The target is an acetyltransferase from the bacterial order Alteromonadales, and the sequence shown may be only one domain of it. Enzymes of this kind transfer an acetyl group from a donor such as acetyl-CoA to a substrate. The binder is a nanobody of 114 residues. The structures and the binding outcomes alike are computed from models of the two proteins together; nothing here is measured.

Target sequence: MEIRQASLDELLAVLTQIPEMQQLNDVAALQARIGERPYLALVAYRQQQPVACKLGYEWDQHTFYSWLGGVLPEQRKSGLAQRLLEQQQLWARQHGYQTMRVKSMNRYPNMLRLLINNGYQIVDYEHRGSPDNAKIYFAKSL

Starting nanobody sequence: QVQLVESGGGLVQAGGSLRLSCAASGSLTSISRAGWYRQAPGKQRELVAAIFSRGGIKYADSVKGRFTLSRDNAKNTVYLQMNSLKPEDTAVYYCNVEDFRDYWGQGTQVTVSS

Here is the predicted structure of the unmutated complex.
């Protein structure tokens, strides 16, 4: 199993196979959101098949934002999300960022557990009509 | 608590100009991106223009050269100067500010007649 920096095209190839993420289908849309900001796209490969991804971009000069990611359902519980999180944090530290930011929701309990177990703190909660739709805001010092 | 207050929309003839403004009320600490999106009836919301924390600006191809985004940091306000307007620019224009939370205005209608 190998994790490497990848193109947005390679990242989208994985992301569109993740049921929760199928609304994003255009590299141009991803690039428009990121703009000219520094970004990191990571893809995990198993036996030459892309099975997981993680995408983040510079929030400001001190903060890196983890925006999108996921693991194919059949590859979950294999430690891929943990390894991707670690590689993203390492890259961000090496590039001078001091803080990671992440947003999640109650409907993604495995992501919530991953973040808490990795020292992320809940710093804000945005109620959006129901507990499942609430946004949960995390930050971690690097 | 932040609210975005949009103004400057309306009806204008093709070839005309409008200037949209978006003022943030409340405390903003670290704006990563601020700008404008638009949505025409029956279409998806699309980026029009955005300015980023380091000052870079991105425009949609369809508005390059005609629209100018600017920011007044002292007033927490962004402006969209729209020149050479076309009927295709008819849409509801939404202000968006990405601070920590993602803030959206209520929208302002722009209608460009032939």
């Amino acid at each position: 199993m190998e994790i490497r920096q990848a193109s947005l095209d390679e990242l989208l190839a994985v992301l569109t196979q993740i049921p929760e993420m199928q609304q994003l289908n255009d590299v141009a849309a991803l690039q428009a959101r990121i703009g000219e900001r520094p970004y990191l796209a990571l893809v995990a490969y198993r036996q030459q098949q892309p099975v997981a991804c993680k995408l983040g971009y510079e929030w400001d000069q001190h903060t890196f934002y983890s925006w999108l990611g996921g693991v194919l359902p059949e590859q979950r519980k294999s430690g891929l999300a943990q390894r991707l999180l670690e590689q993203q944090q390492l890259w961000a530290r090496q590039h001078g960022y001091q803080t990671m930011r992440v947003k999640s929701m109650n409907r993604y309990p495995n992501m919530l557990r991953l973040l808490i177990n990795n020292g992320y703190q809940i710093v804000d909660y945005e109620h959006r009509g129901s507990p499942d739709n609430a946004k949960i805001y995390f930050a971690k010092s690097l | 608590q932040v609210q975005l207050v949009e103004s400057g929309g309306g009806l204008v003839q093709a070839g005309g100009s409008l200037r949209l403004s978006c003022a943030a009320s409340g405390s903003l600490t670290s704006i990563s991106r601020a700008g404008w999106y638009r949505q025409a009836p029956g279409k998806q919301r699309e980026l029009v223009a955005a300015i980023f924390s380091r000052g870079g600006i991105k425009y949609a191809d369809s508005v390059k050269g005609r629209f100018t985004l600017s920011r007044d940091n002292a007033k927490n306000t962004v402006y969209l100067q729209m020149n050479s307007l076309k009927p295709e620019d008819t849409a509801v224009y939404y202000c968006n500010v990405e601070d920590f939370r993602d803030y959206w205005g209520q929208g302002t209608q722009v209608t460009v007649s032939s």

Residues are numbered sequentially along each chain, not by an antibody scheme. Both chains have an arginine at 33 and at 101, so the text always says whose residue is meant.

The site on the target mixes charge with aromatic surface. A short helical stretch, Ala32 to Ile34, runs into a loop carrying Gly35, Glu36 and Arg37. Beside it lie strands that supply Tyr57, Glu58, Trp59, Asp60 and Tyr65, then Arg101, Val102 and Lys103, and finally Val123 to Glu126 with Tyr137 and Phe138. A binder therefore meets positive charge at Arg33, Arg37, Arg101 and Lys103, negative charge at Glu58, Asp60, Asp124 and Glu126, and a broad aromatic face around Trp59.

In the starting model, all three binder loops take part. In CDR1, Ser32 hydrogen-bonds to the target's Arg37 and to the backbone of Trp59, while the binder's Arg33 sits near two target arginines, Arg33 and Arg37. In CDR2, Phe52 lies against Ile34, Gly35 and Arg37, Ser53 reaches the Trp59 backbone, and Arg54 forms a salt bridge with Glu58. In CDR3, Glu98 bridges to the target's Arg33 and Arg37, Phe100 covers Arg101, Val123 and Tyr137, and the binder's Arg101 pairs with Asp124. This model is the first running best.

For the R33F, K58N mutant, the predicted binding affinity improves. Position 33 is in CDR1 and 58 is in CDR2. The old binder Arg33 puts like charge beside the target's Arg33 and Arg37; Phe33 instead rests against the target's Arg33. Lys58 has no steady contact, and Asn58 makes only slight contact with Gly35 and Glu36. Tyr37 and Asn96 of the binder now hydrogen-bond to the target's Arg33, though Glu98 loses its bridge to Arg37. Relief of charge repulsion is a likely contributor, but the two changes are not separated. Both are carried forward.

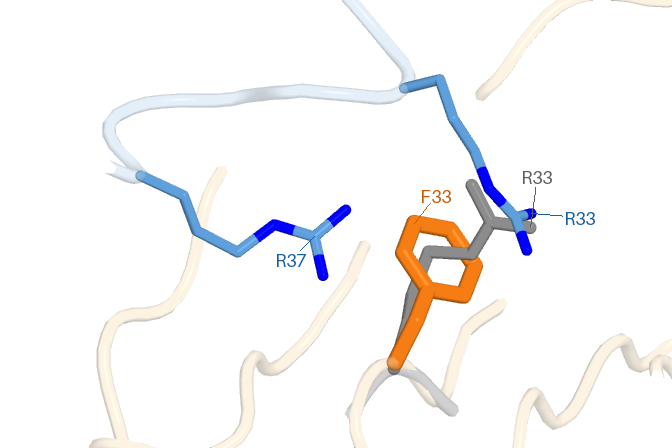
Close-up of R33F, with the old side chain in gray, the new one in orange, and the target's Arg33 and Arg37 in blue. The close-ups each come from a single predicted structure, whose polar contacts are dashed; a bond that most other predictions lack is treated as absent in the text.

The N96W, F100K mutant's predicted binding to the target falls far below the running best. Both positions are in CDR3. Asn96 hydrogen-bonds to the target's Arg33, and Phe100 covers Arg101, Val123 and Asp124. With Trp96 and Lys100, the model no longer settles on a trustworthy placement, so there are no new contacts to interpret. Lysine does bring positive charge toward a region that holds the target's Arg101, which may hurt, but the share of each change is unknown. Neither is kept.

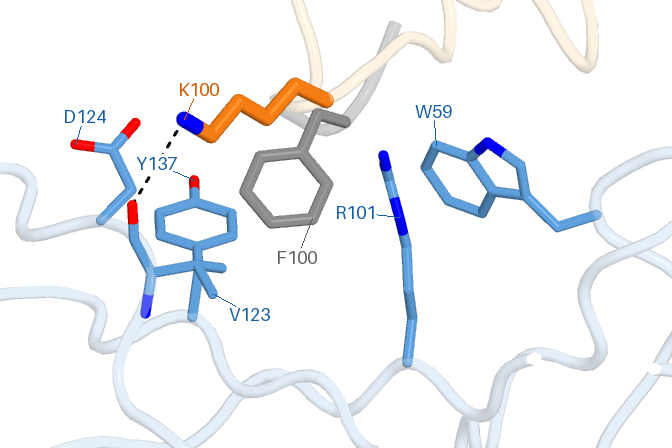
Close-up of F100K with the target's Trp59, Arg101, Val123, Asp124 and Tyr137.

Our calculations indicate that N96F, F100E disfavors complex formation with the target, a plain loss against the running best. Phe96 gives up the hydrogen bond of Asn96 and lies against the target's Arg33 instead. Glu100 keeps only light contact with Trp59, Arg101, Lys103 and Tyr137. New salt bridges appear elsewhere, from Glu98 to Arg37 and from Asp102 to Lys103 and Lys135, yet they do not rescue the prediction. One plausible reason is that a charged side chain replaces an aromatic one that had covered Val123. The running best stands.

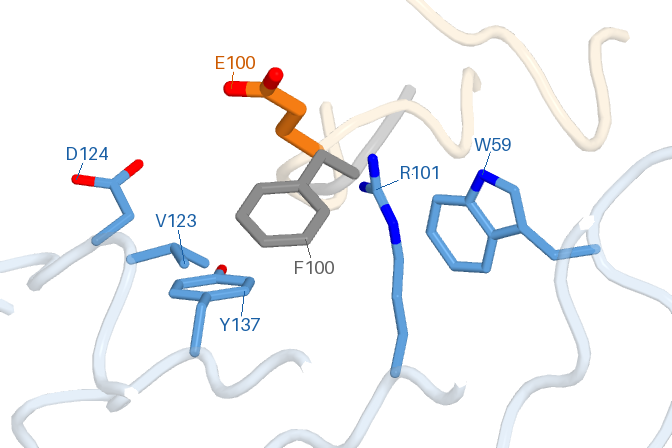
Close-up of F100E with the target's Trp59, Arg101, Val123, Asp124 and Tyr137.

If you make S53F, R101L in this binder, predicted binding to the target goes down sharply. Ser53, in CDR2, hydrogen-bonds to the Trp59 backbone and touches Asp60. The binder's Arg101, in CDR3, forms a salt bridge with Asp124, hydrogen-bonds to the Tyr125 backbone and lies along Glu126 and Tyr137. The mutant has no reliable modeled placement. Leucine cannot supply the positive charge that faces Asp124, which is a reasonable suspect, but the larger Phe53 arrives at the same time. Both changes are dropped.

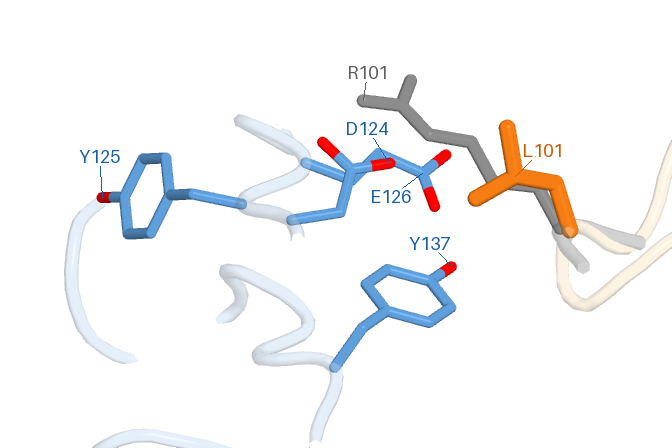
Close-up of R101L, laid onto the earlier design's pose, with the target's Asp124, Tyr125, Glu126 and Tyr137.

For the F33D mutant, the predicted binding affinity declines steeply. This single change replaces the CDR1 phenylalanine that rests against the target's Arg33. On charge alone, an aspartate near two arginines looks attractive, yet the model finds no dependable pose. The contacts cannot say why; losing the aromatic surface may cost more than the opposite charge returns. Phe33 stays.

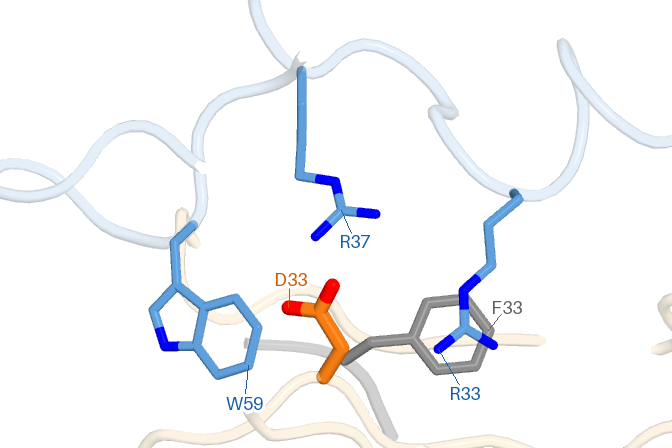
Close-up of F33D, laid onto the earlier design's pose, with the target's Arg33, Arg37 and Trp59.

The N96D, F100Y mutant's predicted binding to the target underperforms the running best. In CDR3, Asp96 exchanges the hydrogen bond of Asn96 for a salt bridge with the target's Arg33. Tyr100 hydrogen-bonds to Arg101 and stays against it, but contact with Val123 and Asp124 is gone. In CDR2, Arg54 also loses its contact with Gln61. The lost coverage around position 100 may outweigh the new charge pair, though the two changes cannot be told apart here. Neither is adopted.

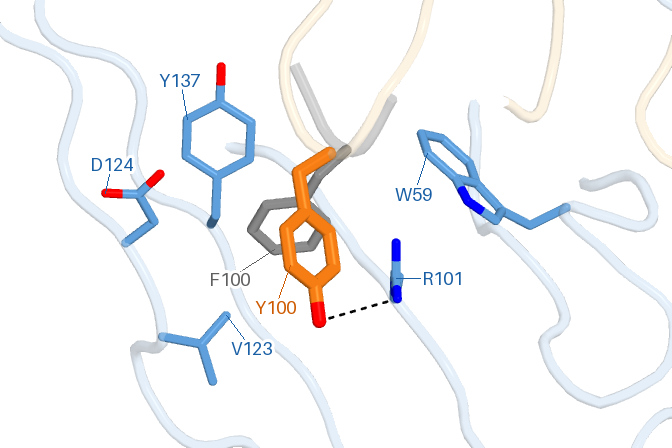
Close-up of F100Y with the target's Trp59, Arg101, Val123, Asp124 and Tyr137.

Our calculations indicate that R101P disfavors complex formation with the target. Tested alone, this CDR3 change removes the salt bridge to Asp124, the hydrogen bond to the Tyr125 backbone and the contact with Glu126, leaving Pro101 against Tyr137 only. Phe100 picks up Trp59 and Lys103, and Asn58 gains a hydrogen bond to the Ala32 backbone, but the prediction still worsens. The simplest inference is that proline cannot replace arginine's charge beside an acidic patch. The binder's Arg101 is retained.

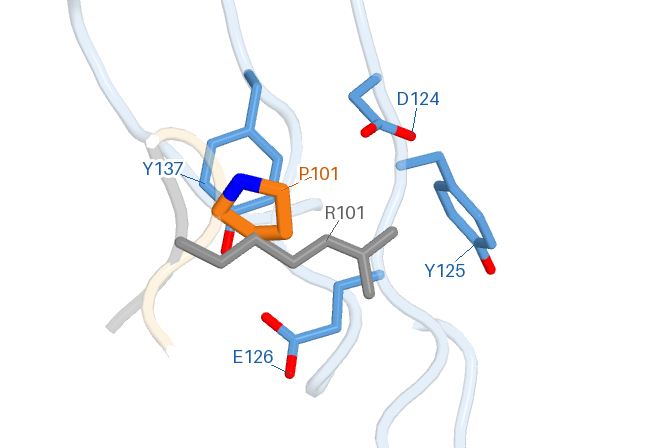
Close-up of R101P with the target's Asp124, Tyr125, Glu126 and Tyr137.

If you make D99E, F100Y in this binder, predicted binding to the target stays about where it is. Asp99 makes only marginal contact with Trp59, and Glu99 does the same. Tyr100 keeps the contacts of Phe100 with Arg101, Val123 and Asp124, and adds hydrogen bonds to Arg101 and to the Val123 backbone. The similar coverage fits the level result: tyrosine keeps the aromatic ring, and the extra hydrogen bonds bring no visible gain. The running best is unchanged.

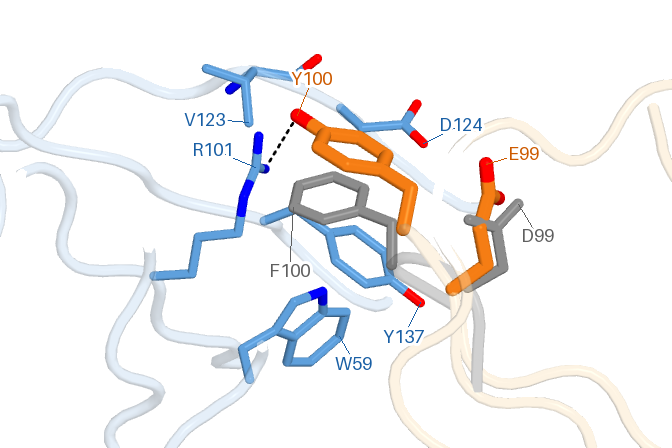
Close-up of F100Y and D99E with the target's Trp59, Arg101, Val123, Asp124 and Tyr137.

For the S53A mutant, the predicted binding affinity improves. This is a single CDR2 change. Ser53 hydrogen-bonds to the Trp59 backbone; Ala53 cannot, but it keeps its place against Asp60. Elsewhere, Asn58 gains a hydrogen bond to the Ala32 backbone, while Ser32 loses the one its own backbone makes to Arg37. The contacts do not clearly explain the gain. They show only that a small side chain fits here and that the serine's hydrogen bond is dispensable in the model. Ala53 joins the running best.

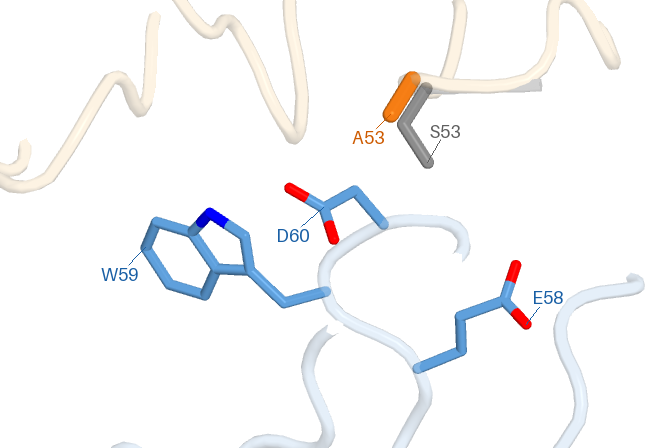
Close-up of S53A with the target's Glu58, Trp59 and Asp60.

The S32I, F33D mutant's predicted binding to the target falls far short of the running best. Both changes are in CDR1. Ser32 hydrogen-bonds to Arg37 and to the Trp59 backbone, and also lies against Trp59; Phe33 covers the target's Arg33. The mutant yields no pose worth reading. Isoleucine has no polar group with which to replace the serine's hydrogen bonds, but F33D is already predicted to be very costly alone, so the effect of S32I stays open. Neither change is kept.

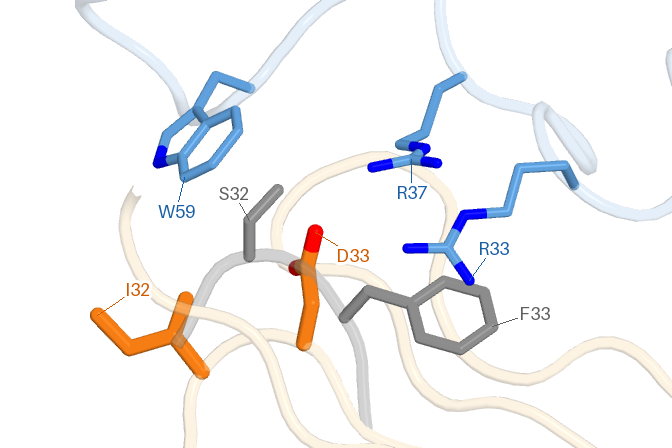
Close-up of S32I and F33D, laid onto the earlier design's pose, with the target's Arg33, Arg37 and Trp59.

Our calculations indicate that F52Y, G56K strongly disfavors complex formation with the target. On paper, these CDR2 changes add contacts: Tyr52 hydrogen-bonds to the Ala32 backbone and still covers Gly35 and Arg37, and Lys56 forms a salt bridge with Glu36, where Gly56 has no steady contact. The losses fall elsewhere. The side chain of Ser32 gives up its hydrogen bonds to Arg37 and the Trp59 backbone, and Asn58 releases the Ala32 backbone. Those losses may matter more than the gains. The running best keeps Phe52 and Gly56.

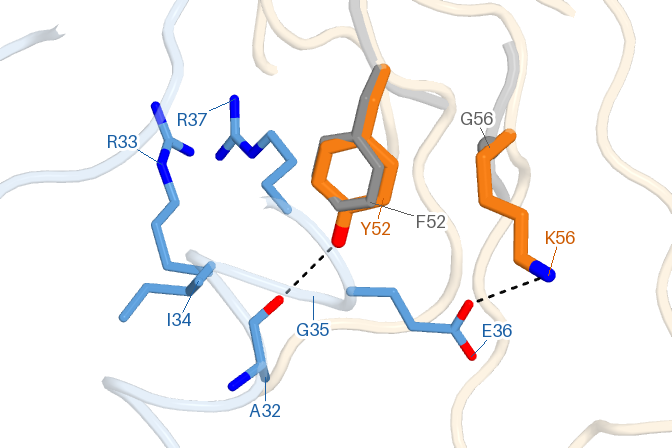
Close-up of F52Y and G56K with the target's Ala32, Arg33, Ile34, Gly35, Glu36 and Arg37.

If you make N96T in this binder, predicted binding to the target goes down by a large margin. This single CDR3 change ends the hydrogen bond between Asn96 and the target's Arg33, and Thr96 finds no steady contact. Asp102 also swaps its bridge to that arginine for bridges to Lys103 and Lys135. Threonine is polar too, so polarity alone is not enough; its shorter side chain may fail to reach. Asn96 remains.

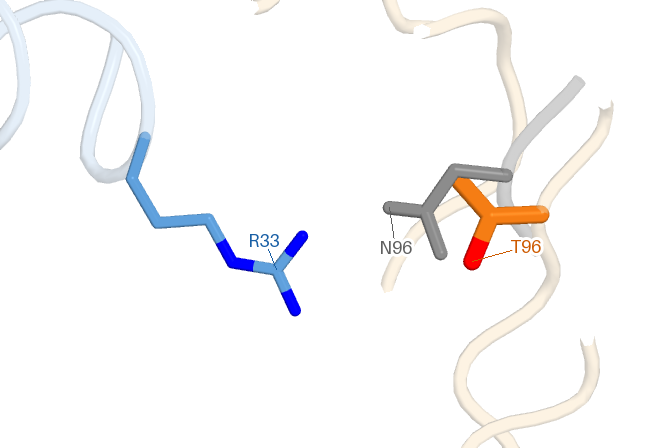
Close-up of N96T with the target's Arg33.

For the F33Q, F52Y mutant, the predicted binding affinity declines greatly. In CDR1, Gln33 hydrogen-bonds to Arg37 but no longer covers the target's Arg33. In CDR2, Tyr52 keeps Arg37 and loses Gly35. Ser30 gains hydrogen bonds to Trp59 and Glu98 bridges to Arg37, while Asn58 loses the Ala32 backbone and Glu98 loses Lys103. Lost aromatic cover at position 33 is one possible cause, with the blame shared to an unknown degree. Both changes are set aside.

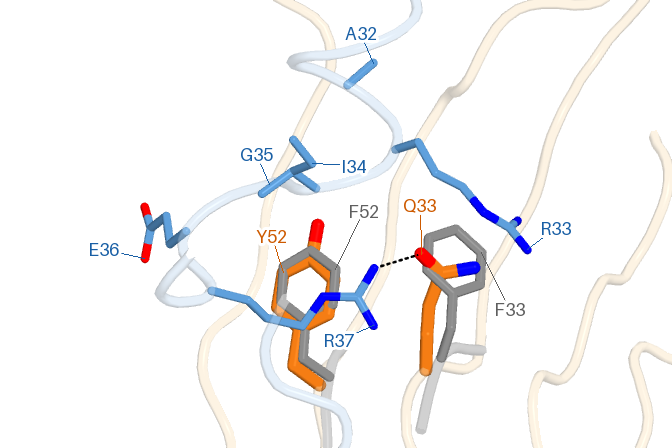
Close-up of F52Y and F33Q with the target's Ala32, Arg33, Ile34, Gly35, Glu36 and Arg37.

The I31P, E98D mutant's predicted binding to the target outperforms the running best. Position 31, in CDR1, has no steady target contact before or after. In CDR3, Asp98 keeps everything Glu98 has: salt bridges to the target's Arg33 and Lys103, and contact with Trp59. Phe100 shifts from Val123 toward Val102 and Lys103, the backbone of Ser32 hydrogen-bonds to Arg37, and Asp102 loses its bridge to the target's Arg33. Negative charge is preserved at 98, but the contacts do not show which change brings the gain. Both enter the running best.

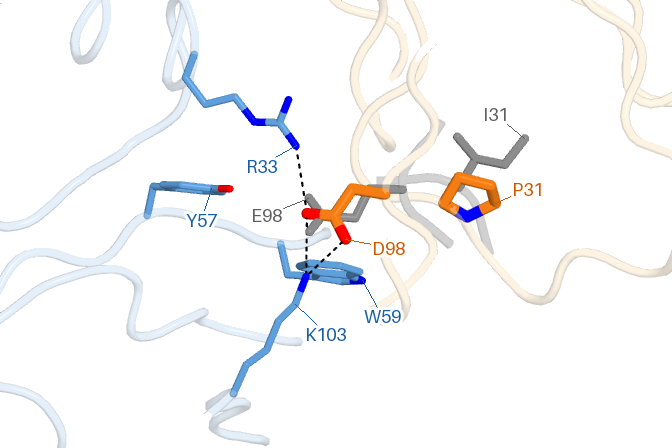
Close-up of E98D and I31P with the target's Arg33, Tyr57, Trp59 and Lys103.

Our calculations indicate that F52G, D99M strongly disfavors complex formation with the target. In CDR2, Phe52 lies against Gly35 and Arg37, and glycine has no side chain to do that. In CDR3, Asp99 only grazes Trp59. The model offers no credible pose for the mutant. The loss of the phenylalanine is the more obvious suspect, since Asp99 contributes so little contact, but the pair does not prove it. Neither change goes forward.

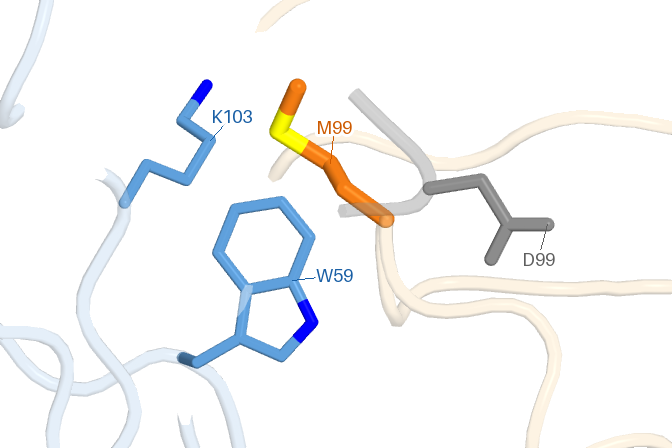
Close-up of D99M with the target's Trp59 and Lys103.

If you make F52Y, D98M in this binder, predicted binding to the target goes down a long way. Tyr52 retains the contacts with Gly35 and Arg37. Met98 lies against the target's Arg33, Trp59 and Tyr65, but the salt bridges of Asp98 to Arg33 and Lys103 are gone. Phe100 also leaves Trp59 and Val102. An uncharged side chain facing two positive ones is a sensible explanation, though F52Y may add to the damage. The running best keeps Phe52 and Asp98.

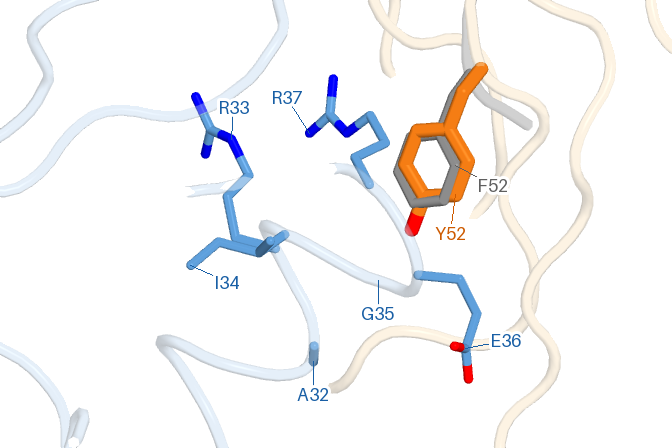
Close-up of F52Y with the target's Ala32, Arg33, Ile34, Gly35, Glu36 and Arg37.

For the S32F, F52Y mutant, the predicted binding affinity declines heavily. Ser32 hydrogen-bonds to Arg37 through both backbone and side chain, reaches the Trp59 backbone and touches Trp59 itself. Phe32 has no steady contact at all. Tyr52 holds Gly35 and Arg37 and adds a hydrogen bond to the Ala32 backbone, but Ala53 leaves Asp60 and Asn58 loses both Ala32 and Gly35. Replacing a small polar residue with a bulky apolar one probably contributes. Both changes are rejected.

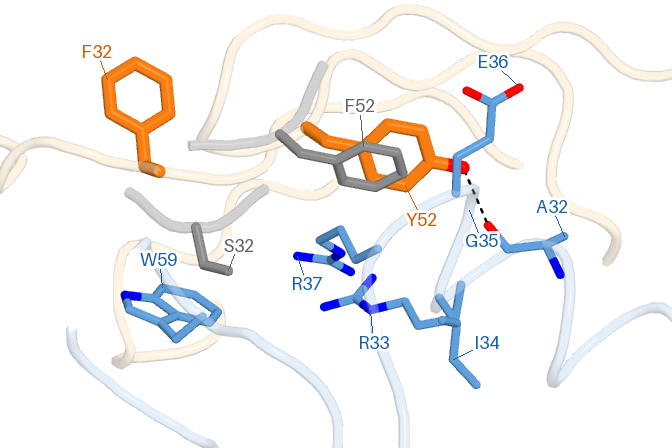
Close-up of F52Y and S32F with the target's Ala32, Arg33, Ile34, Gly35, Glu36, Arg37 and Trp59.

The I57R mutant's predicted binding to the target roughly parallels the running best. Ile57 is in CDR2 but has no steady contact with the target, and neither does Arg57. No other contact changes, so a level result is what the model would lead you to expect. The change is not carried forward.

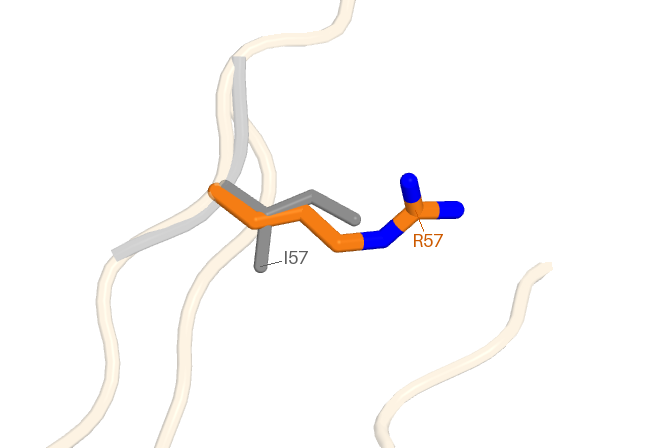
Close-up of I57R, where no target residue is near enough to be drawn.

The overall best is therefore the starting nanobody with R33F, K58N, S53A, I31P and E98D, and its predicted binding is far better than the start's.

Final nanobody sequence: QVQLVESGGGLVQAGGSLRLSCAASGSLTSPSFAGWYRQAPGKQRELVAAIFARGGINYADSVKGRFTLSRDNAKNTVYLQMNSLKPEDTAVYYCNVDDFRDYWGQGTQVTVSS

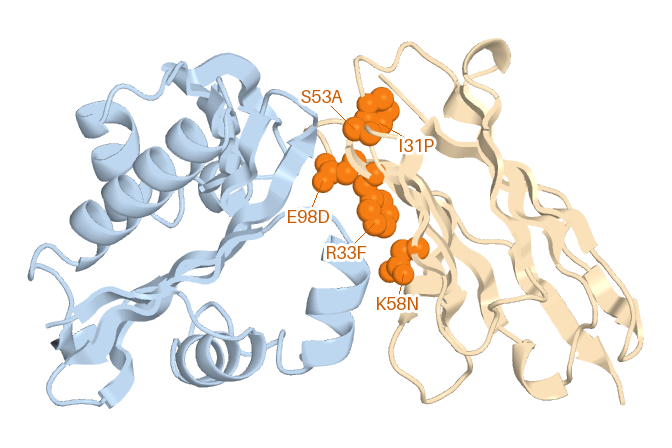
The whole final complex, with the target in pale blue, the binder in pale orange, and the side chains that differ from the start as orange spheres.

For the next binder to this site, the predictions favor building around the target's charges while keeping its aromatic and apolar surface covered. The clearest evidence comes from changes made alone. Keep arginine at 101, opposite Asp124; proline there loses. Keep asparagine at 96, where it hydrogen-bonds to the target's Arg33; threonine loses badly, and the pairs containing Trp, Phe or Asp all lose too. Keep phenylalanine at 33, since aspartate alone is very costly. Put a small residue at 53, where alanine beats serine.

Other lessons rest on paired changes and deserve more caution. Position 98 appears to want a negative side chain facing the target's Arg33 and Lys103; aspartate and glutamate both make those bridges, and the pair with methionine fares much worse. Position 100 favors an aromatic: tyrosine holds level in one pair and loses in another, while the pairs with lysine or glutamate both lose. Serine at 32 and phenylalanine at 52 look worth keeping, because every pair that alters either one is predicted to be far worse, including all four with F52Y. Arg54, bridging to Glu58, is never varied.

Avoid judging a change by the new bonds it promises. Several mutants gain salt bridges or hydrogen bonds and still lose ground, often while contacts elsewhere disappear. Position 57, by contrast, tolerates arginine without a predicted cost or benefit, so it offers freedom rather than affinity.